Interviewer: The target is a phage tail assembly chaperone protein (E, or 41 or 14) from Pseudomonadota, possibly a single domain, with the sequence: MADEAETTSNPKIRTVPLDTPIIRGETKIESIQLRKPGGGELRGISLVQLGQLQADALHTLIPRISIPPLTKPEAMALEADDLLACGIEIGDFLLQNRRRTAAPEQ

The starting nanobody, numbered sequentially, is: QVQLQESGGGLVQPGGSLRLSCAASGSTFGIYSMGWYRQPPGKQREWVATILDDGDTLYADSVKGRFAISRDNAKNTVYLQMNDLKPEDTAVYYCNAVKGRSSSWGQGTQVTVSS

Modelled complex:
């Protein structure tokens, strides 16, 4: 569709398939999208802890940037592999914000 | 269980405004988020807006700047102010509340934007 090229050409949204779907009564959330966080969405979050993929930082940020929006309990209930998958995409967003030269690695 | 009752839908001209309301009753302790979804004719239900228990508001890109979600905690009521309505906003609008590992849905209220 012609309008999508104007609104979605920028890769500021990442899709994360969930290995363990989130259950909301009769529906399942089998994947989420993560938006690139703005400064307001990062409020109260240590960027160092976020870059280190600390679970508390991720649990705080994910409800603010996920589509559909997850609740804090849902974010805290993400299995380790799904939480890490979210963290990797979030970490990549952080590196893109400022003159990134290499992805964070062990 | 949480019972949700929507109101405020109707027929409006393009460029017009509507305000939807969703009142929560019953076992409302522990609701983390409330929000609005819509189902356009012949399409799947899509997310519109959410307000979290800390007051943060979140919007789908298609409605940013036109819609505003707000909450009256004393009344356990969430509102969706819809401005600059367009024909593509035509849908059944559903209120949703997420509590624990479940969600509750209202019955839906029809919004029709037509010249």
């Amino acid at each position: 569709m012609a309008d999508e090229a104007e609104t979605t050409s920028n890769p500021k949204i990442r899709t994360v398939p969930l290995d363990t779907p989130i259950i909301r009564g009769e529906t399942k959330i089998e994947s989420i999208q993560l938006r690139k966080p703005g400064g307001g969405e990062l409020r109260g979050i240590s960027l160092v802890q976020l870059g280190q993929l600390q679970a508390d930082a991720l649990h705080t940020l994910i409800p603010r940037i996920s589509i559909p929006p997850l609740t804090k309990p849902e974010a805290m209930a993400l299995e380790a592999d799904d939480l890490l998958a979210c963290g990797i995409e979030i970490g990549d967003f952080l590196l893109q914000n400022r003159r990134r030269t290499a992805a964070p690695e062990q | 269980q949480v019972q949700l009752q929507e109101s405020g839908g109707g027929l409006v001209q393009p460029g017009g405004s509507l305000r939807l309301s969703c009142a929560a009753s019953g076992s409302t302790f522990g609701i983390y988020s409330m929000g609005w979804y819509r189902q356009p004719p012949g399409k799947q239900r899509e997310w519109v807006a959410t307000i979290l228990d800390d007051g943060d508001t979140l919007y789908a890109d298609s409605v940013k700047g036109r819609f505003a979600i707000s909450r009256d905690n004393a009344k356990n009521t969430v509102y969706l102010q819809m401005n600059d309505l367009k024909p593509e906003d035509t849908a059944v609008y559903y209120c949703n509340a997420v509590k624990g590992r479940s969600s509750s849905w209202g019955q839906g209220t029809q919004v029709t934007v037509s010249s």

Designer: All structures and effects here come from computational predictions of the binding interface, not from measurements.

Interviewer: What does L58→H do in the binder's CDR2?

Designer: It is predicted to diminish binding. Neither the start nor this variant docks convincingly, so there are no reliable contacts to explain why.

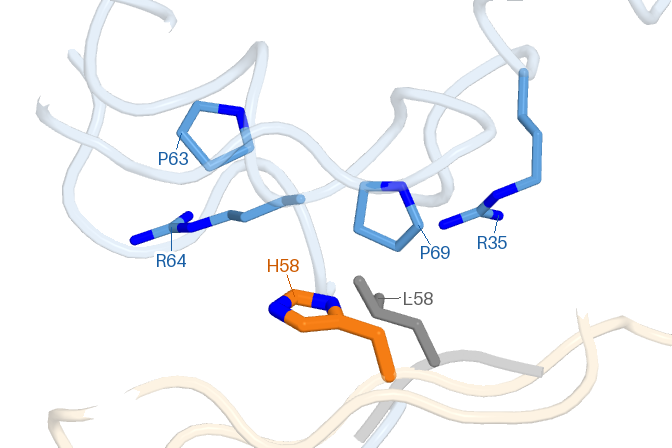
L58→H near target R35, P63, R64 and P69, with the old side chain gray, the new one orange and target residues blue. Only one of the repeated predictions is pictured each time, with dashes for its possible hydrogen bonds; the text counts only contacts that most of the models share.

Interviewer: And L58→Q?

Designer: That is expected to hurt too. Glutamine, like histidine, is more polar than leucine, but the pose remains too uncertain to blame polarity.

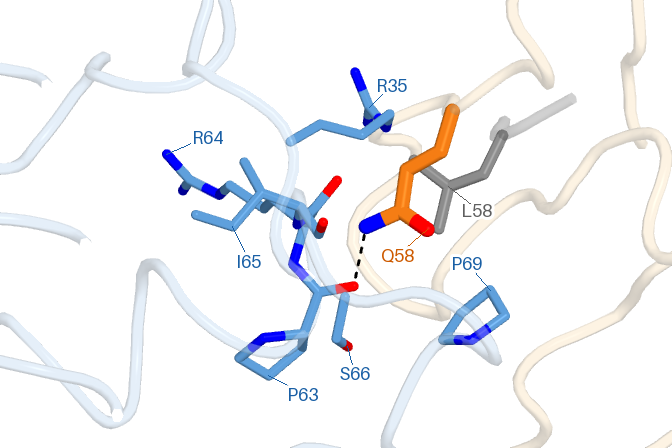
L58→Q with target R35, P63, R64 and P69.

Interviewer: What about V98→T + R101→Q in CDR3?

Designer: Predicted binding is reduced. The pair adds a hydroxyl and removes a positive charge, with no dependable pose to show which matters.

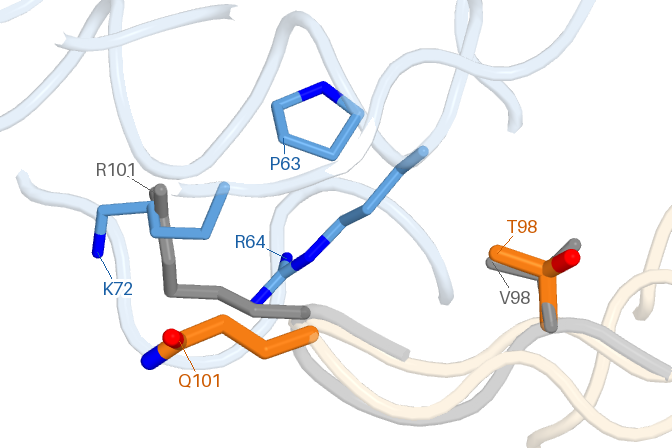
V98→T + R101→Q with target P63, R64 and K72, the old binder overlaid on the new pose.

Interviewer: And R101→P + S102→Y?

Designer: Predicted binding is essentially unchanged. A rigid proline and an aromatic ring leave the docking unresolved, and the start remains the running best.

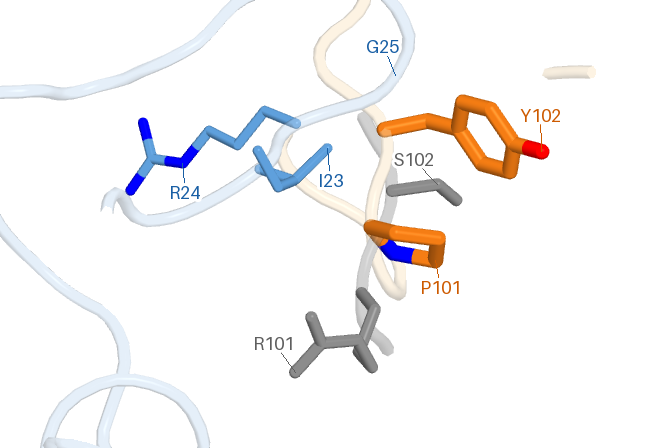
R101→P + S102→Y with target I23, R24 and G25.

Interviewer: How does Y32→R fare in CDR1?

Designer: It is computed to be unfavorable. A flexible cation replaces a ring, but again no trustworthy contacts explain the result.

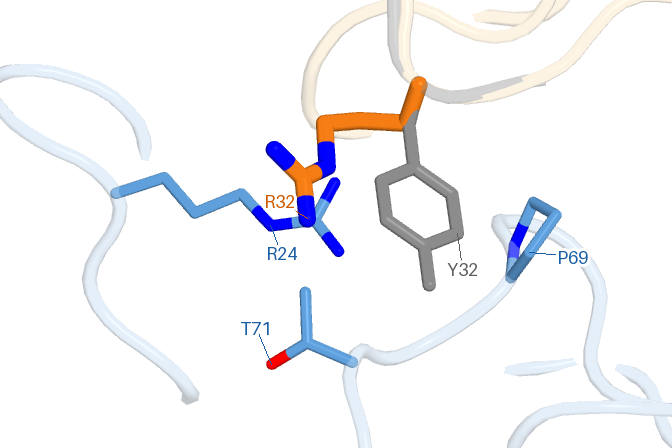
Y32→R with target R24, P69 and T71, the old binder overlaid on the new pose.

Interviewer: What does L58→I do?

Designer: It is predicted to boost binding and becomes the running best. A credible pose appears, with I58 resting against the target's helical R64 and loop residue P69. Leucine is similarly hydrophobic, so shape probably matters: isoleucine branches closer to the backbone, which may suit the proline ring and arginine stem.

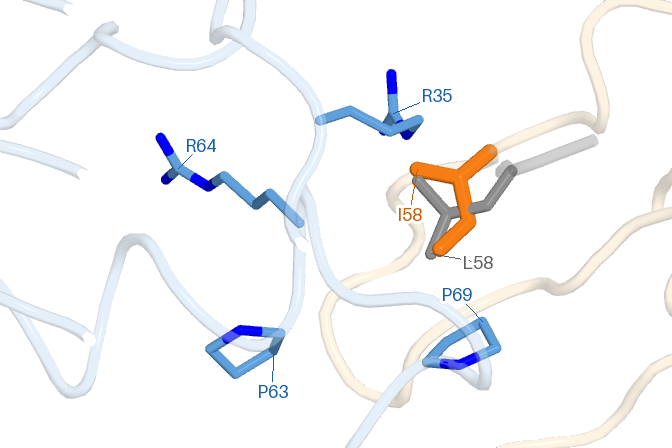
L58→I with target R35, P63, R64 and P69.

Interviewer: And D56→E, also in CDR2?

Designer: This is predicted to be advantageous, and it carries forward. Aspartate already forms salt bridges with target R43 and R64. Glutamate keeps both and also lies against R64, plausibly thanks to its extra carbon. Elsewhere, the binder's framework K64 gains a salt bridge to target E41.

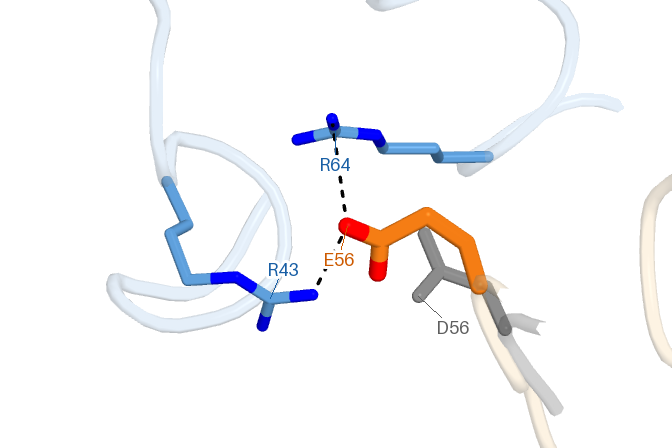
D56→E with target R43 and R64.

Interviewer: What happens with T28→I + Y32→D in CDR1?

Designer: Predicted binding is improved, so both join the running best. Position 28 has no consistent target contact either way, and D32 sits against target T71 and P73 as tyrosine did. Binder R101 newly meets target I23, but the contacts don't reveal which edit is responsible.

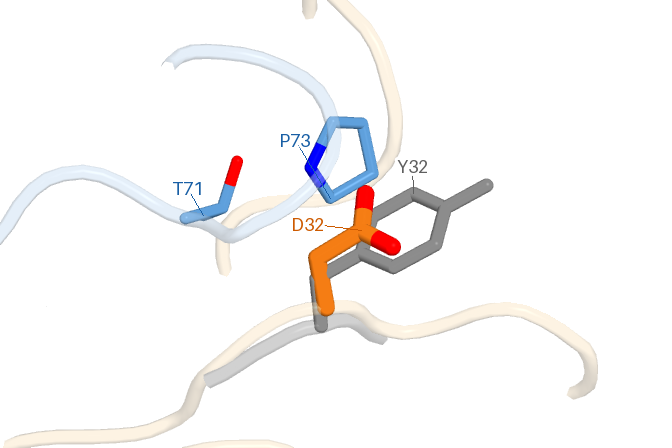
Y32→D with target T71 and P73.

Interviewer: And D53→N + I58→D in CDR2?

Designer: Together they are predicted to be very damaging, and the docking becomes uncertain. D53 had no lasting contact, whereas I58 lay against target R64 and P69. Swapping that nonpolar surface for a charge is a plausible cause, though D53→N may contribute.

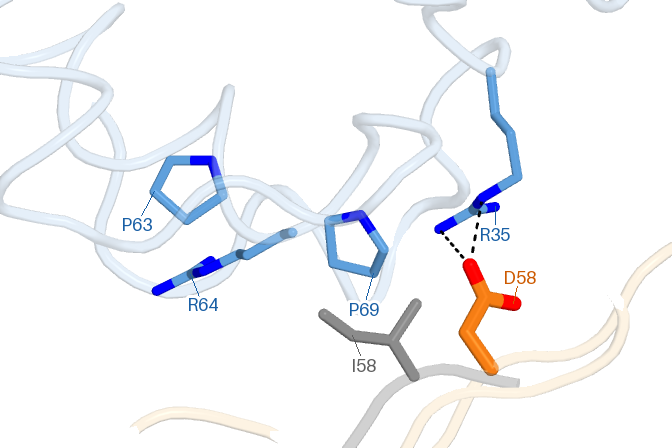
I58→D with target R35, P63, R64 and P69.

Interviewer: What about D32→V + G100→Q?

Designer: Predicted binding is sharply reduced, with no reliable pose left. D32 was against target T71 and P73, and CDR3's G100 only grazed target E74. Glycine may allow a backbone shape or close approach that glutamine cannot, but either edit could be responsible.

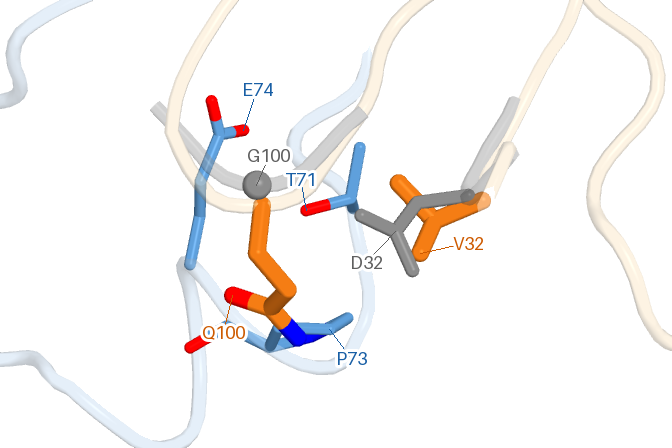
D32→V + G100→Q with target T71, P73 and E74, overlaid on the earlier pose.

Interviewer: And R101→K + S103→Q in CDR3?

Designer: The pair is expected to help and makes the new running best. K101 gives up arginine's contact with target I23 but keeps the backbone-to-backbone hydrogen bond to target G25. Q103 lies against target R24, as serine did, and adds a hydrogen bond to T27 on a target strand. Its longer reach may explain the gain, though neither edit appears alone.

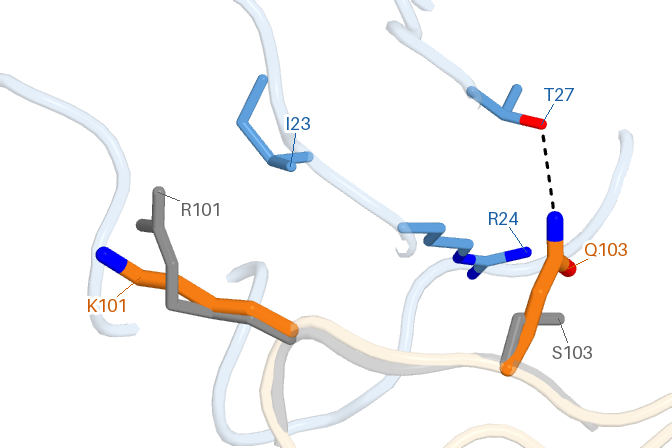
R101→K + S103→Q with target I23, R24 and T27.

Interviewer: What does S102→N do between them?

Designer: It is predicted to be tolerated, with no real gain, so serine stays. Both small polar residues merely brush target R24 and G25, which suggests little depends on the difference.

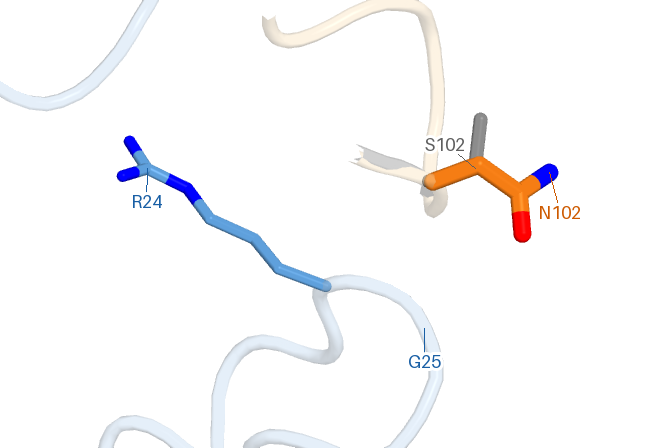
S102→N with target R24 and G25.

Interviewer: How about T50→K in CDR2?

Designer: It is computed to be highly unfavorable. Threonine sat against target P69, and with lysine the binder has no settled placement. A long, charged side chain probably fits poorly against that ring.

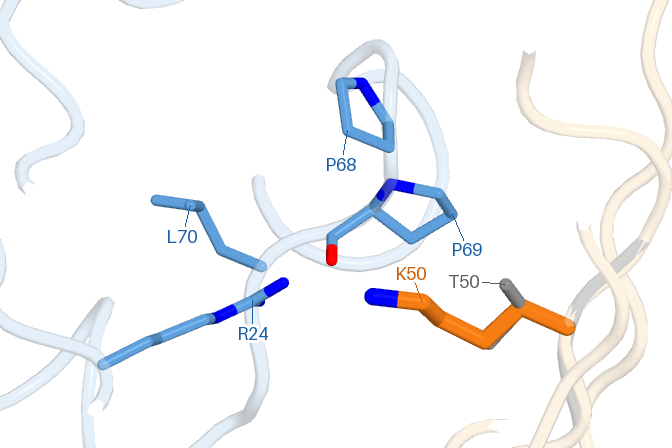
T50→K with target R24, P68, P69 and L70, overlaid on the earlier pose.

Interviewer: And S33→R + L52→V, in CDR1 and CDR2?

Designer: These are expected to hurt badly, and the pose is again doubtful. S33 just skimmed target T71, while L52 leaned on the target's helical P63. Arginine may crowd the first site, or valine may fall short of the second.

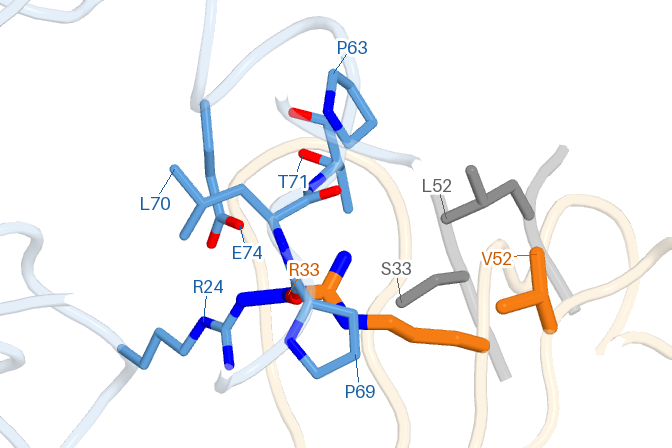
S33→R + L52→V with target R24, P63, P69 and T71.

Interviewer: What about G100→R + Q103→H?

Designer: They are predicted to diminish binding greatly, leaving no convincing pose. Histidine may not reproduce Q103's contacts with target R24 and T27, and arginine brings no evident benefit from nearby target E74. Both variants replacing G100 fare poorly, though each carries another edit.

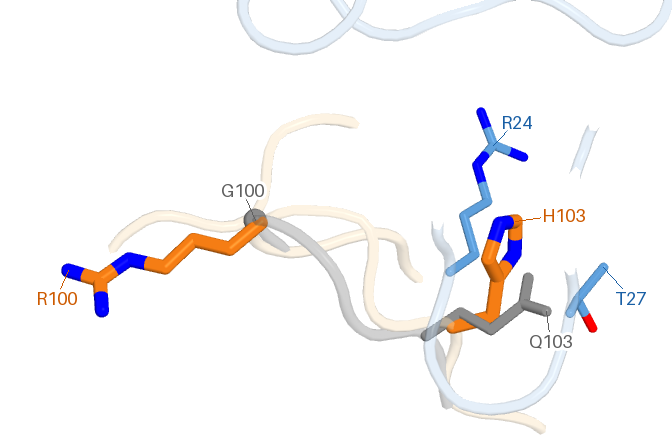
G100→R + Q103→H with target R24 and T27, overlaid on the earlier pose.

Interviewer: And V98→I + K101→D?

Designer: Predicted binding is much reduced, and the docking turns unreliable. V98 nestled against target R24 and T71, where an extra carbon may not fit. K101 bonded to target G25 through its backbone, which aspartate could also do, though reversing the charge might disturb the loop.

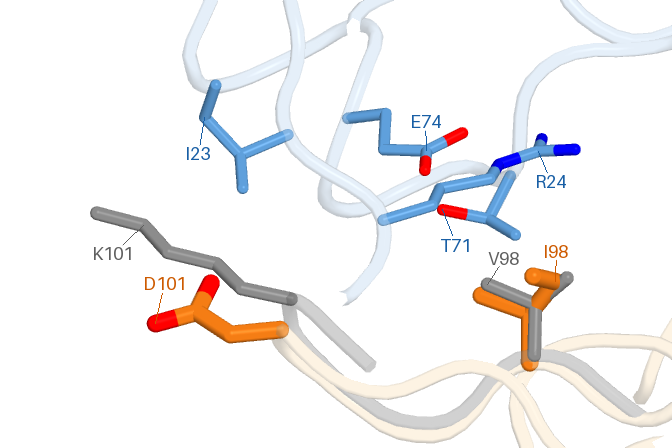
V98→I + K101→D with target I23, R24, T71 and E74, overlaid on the earlier pose.

Interviewer: What does T50→W do?

Designer: It is predicted to be severely damaging. Tryptophan still touches target P69, but the binder's framework W47 loses its contact with target P68. Taken with the lysine result, this suggests there is room only for a compact residue.

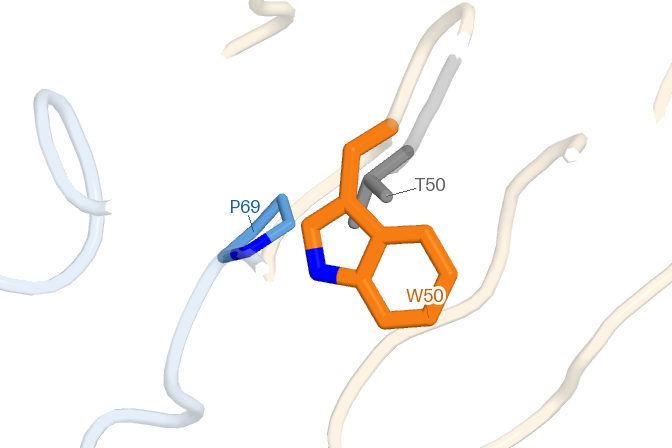
T50→W with target P69.

Interviewer: And L52→F + E56→D?

Designer: This pair is computed to be favorable and is kept. F52 meets target P63 as leucine did, and aromatic rings often stack well on proline. E56 by now bridged only to target R43 and rested against R64, whereas D56 forms salt bridges with both. Binder W47 trades target P68 for R35, and binder K64 regains a lapsed salt bridge to target E41. The credit can't be divided, especially as glutamate was preferred earlier.

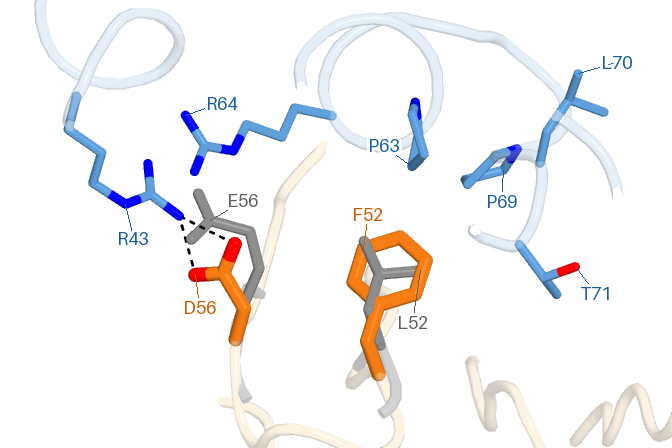
L52→F + E56→D with target R43, P63, R64 and P69.

Interviewer: Which design is best overall?

Designer: That variant, with a confidently modelled interface and far better predicted binding than the start. It carries T28→I + Y32→D + L52→F + L58→I + R101→K + S103→Q, with D56 restored: QVQLQESGGGLVQPGGSLRLSCAASGSIFGIDSMGWYRQPPGKQREWVATIFDDGDTIYADSVKGRFAISRDNAKNTVYLQMNDLKPEDTAVYYCNAVKGKSQSWGQGTQVTVSS

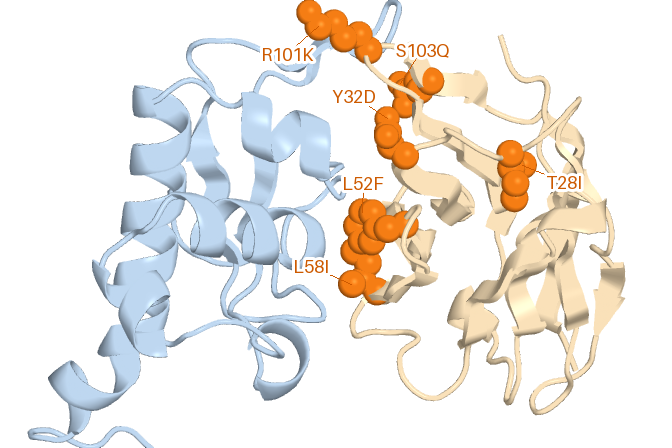
The final complex, target pale blue and binder pale orange, with side chains that differ from the start as orange spheres.

Interviewer: What does this target want from a binder?

Designer: The predictions favor well-fitted packing around its prolines: binder I58 and a compact T50 against target P69, and F52 against P63. Binder W47 covers target R35, I67 and P69, while D32 meets T71 and P73.

They also favor complementary charges. An acid at binder position 56 pairs with target R43 and R64, and in the framework, D61 pairs with target R35 and K64 with target E41, despite K64's closeness to the like-charged R35. In CDR3, they favor V98 against target R24 and T71, the backbone of 101 bonding to G25, and glutamine at 103 reaching T27.

The clearest things to avoid are long or bulky residues at binder position 50 and polar ones at 58. Replacing G100, enlarging S33 or V98, shrinking residue 52 and making 101 acidic also look risky, though that evidence comes only from paired edits.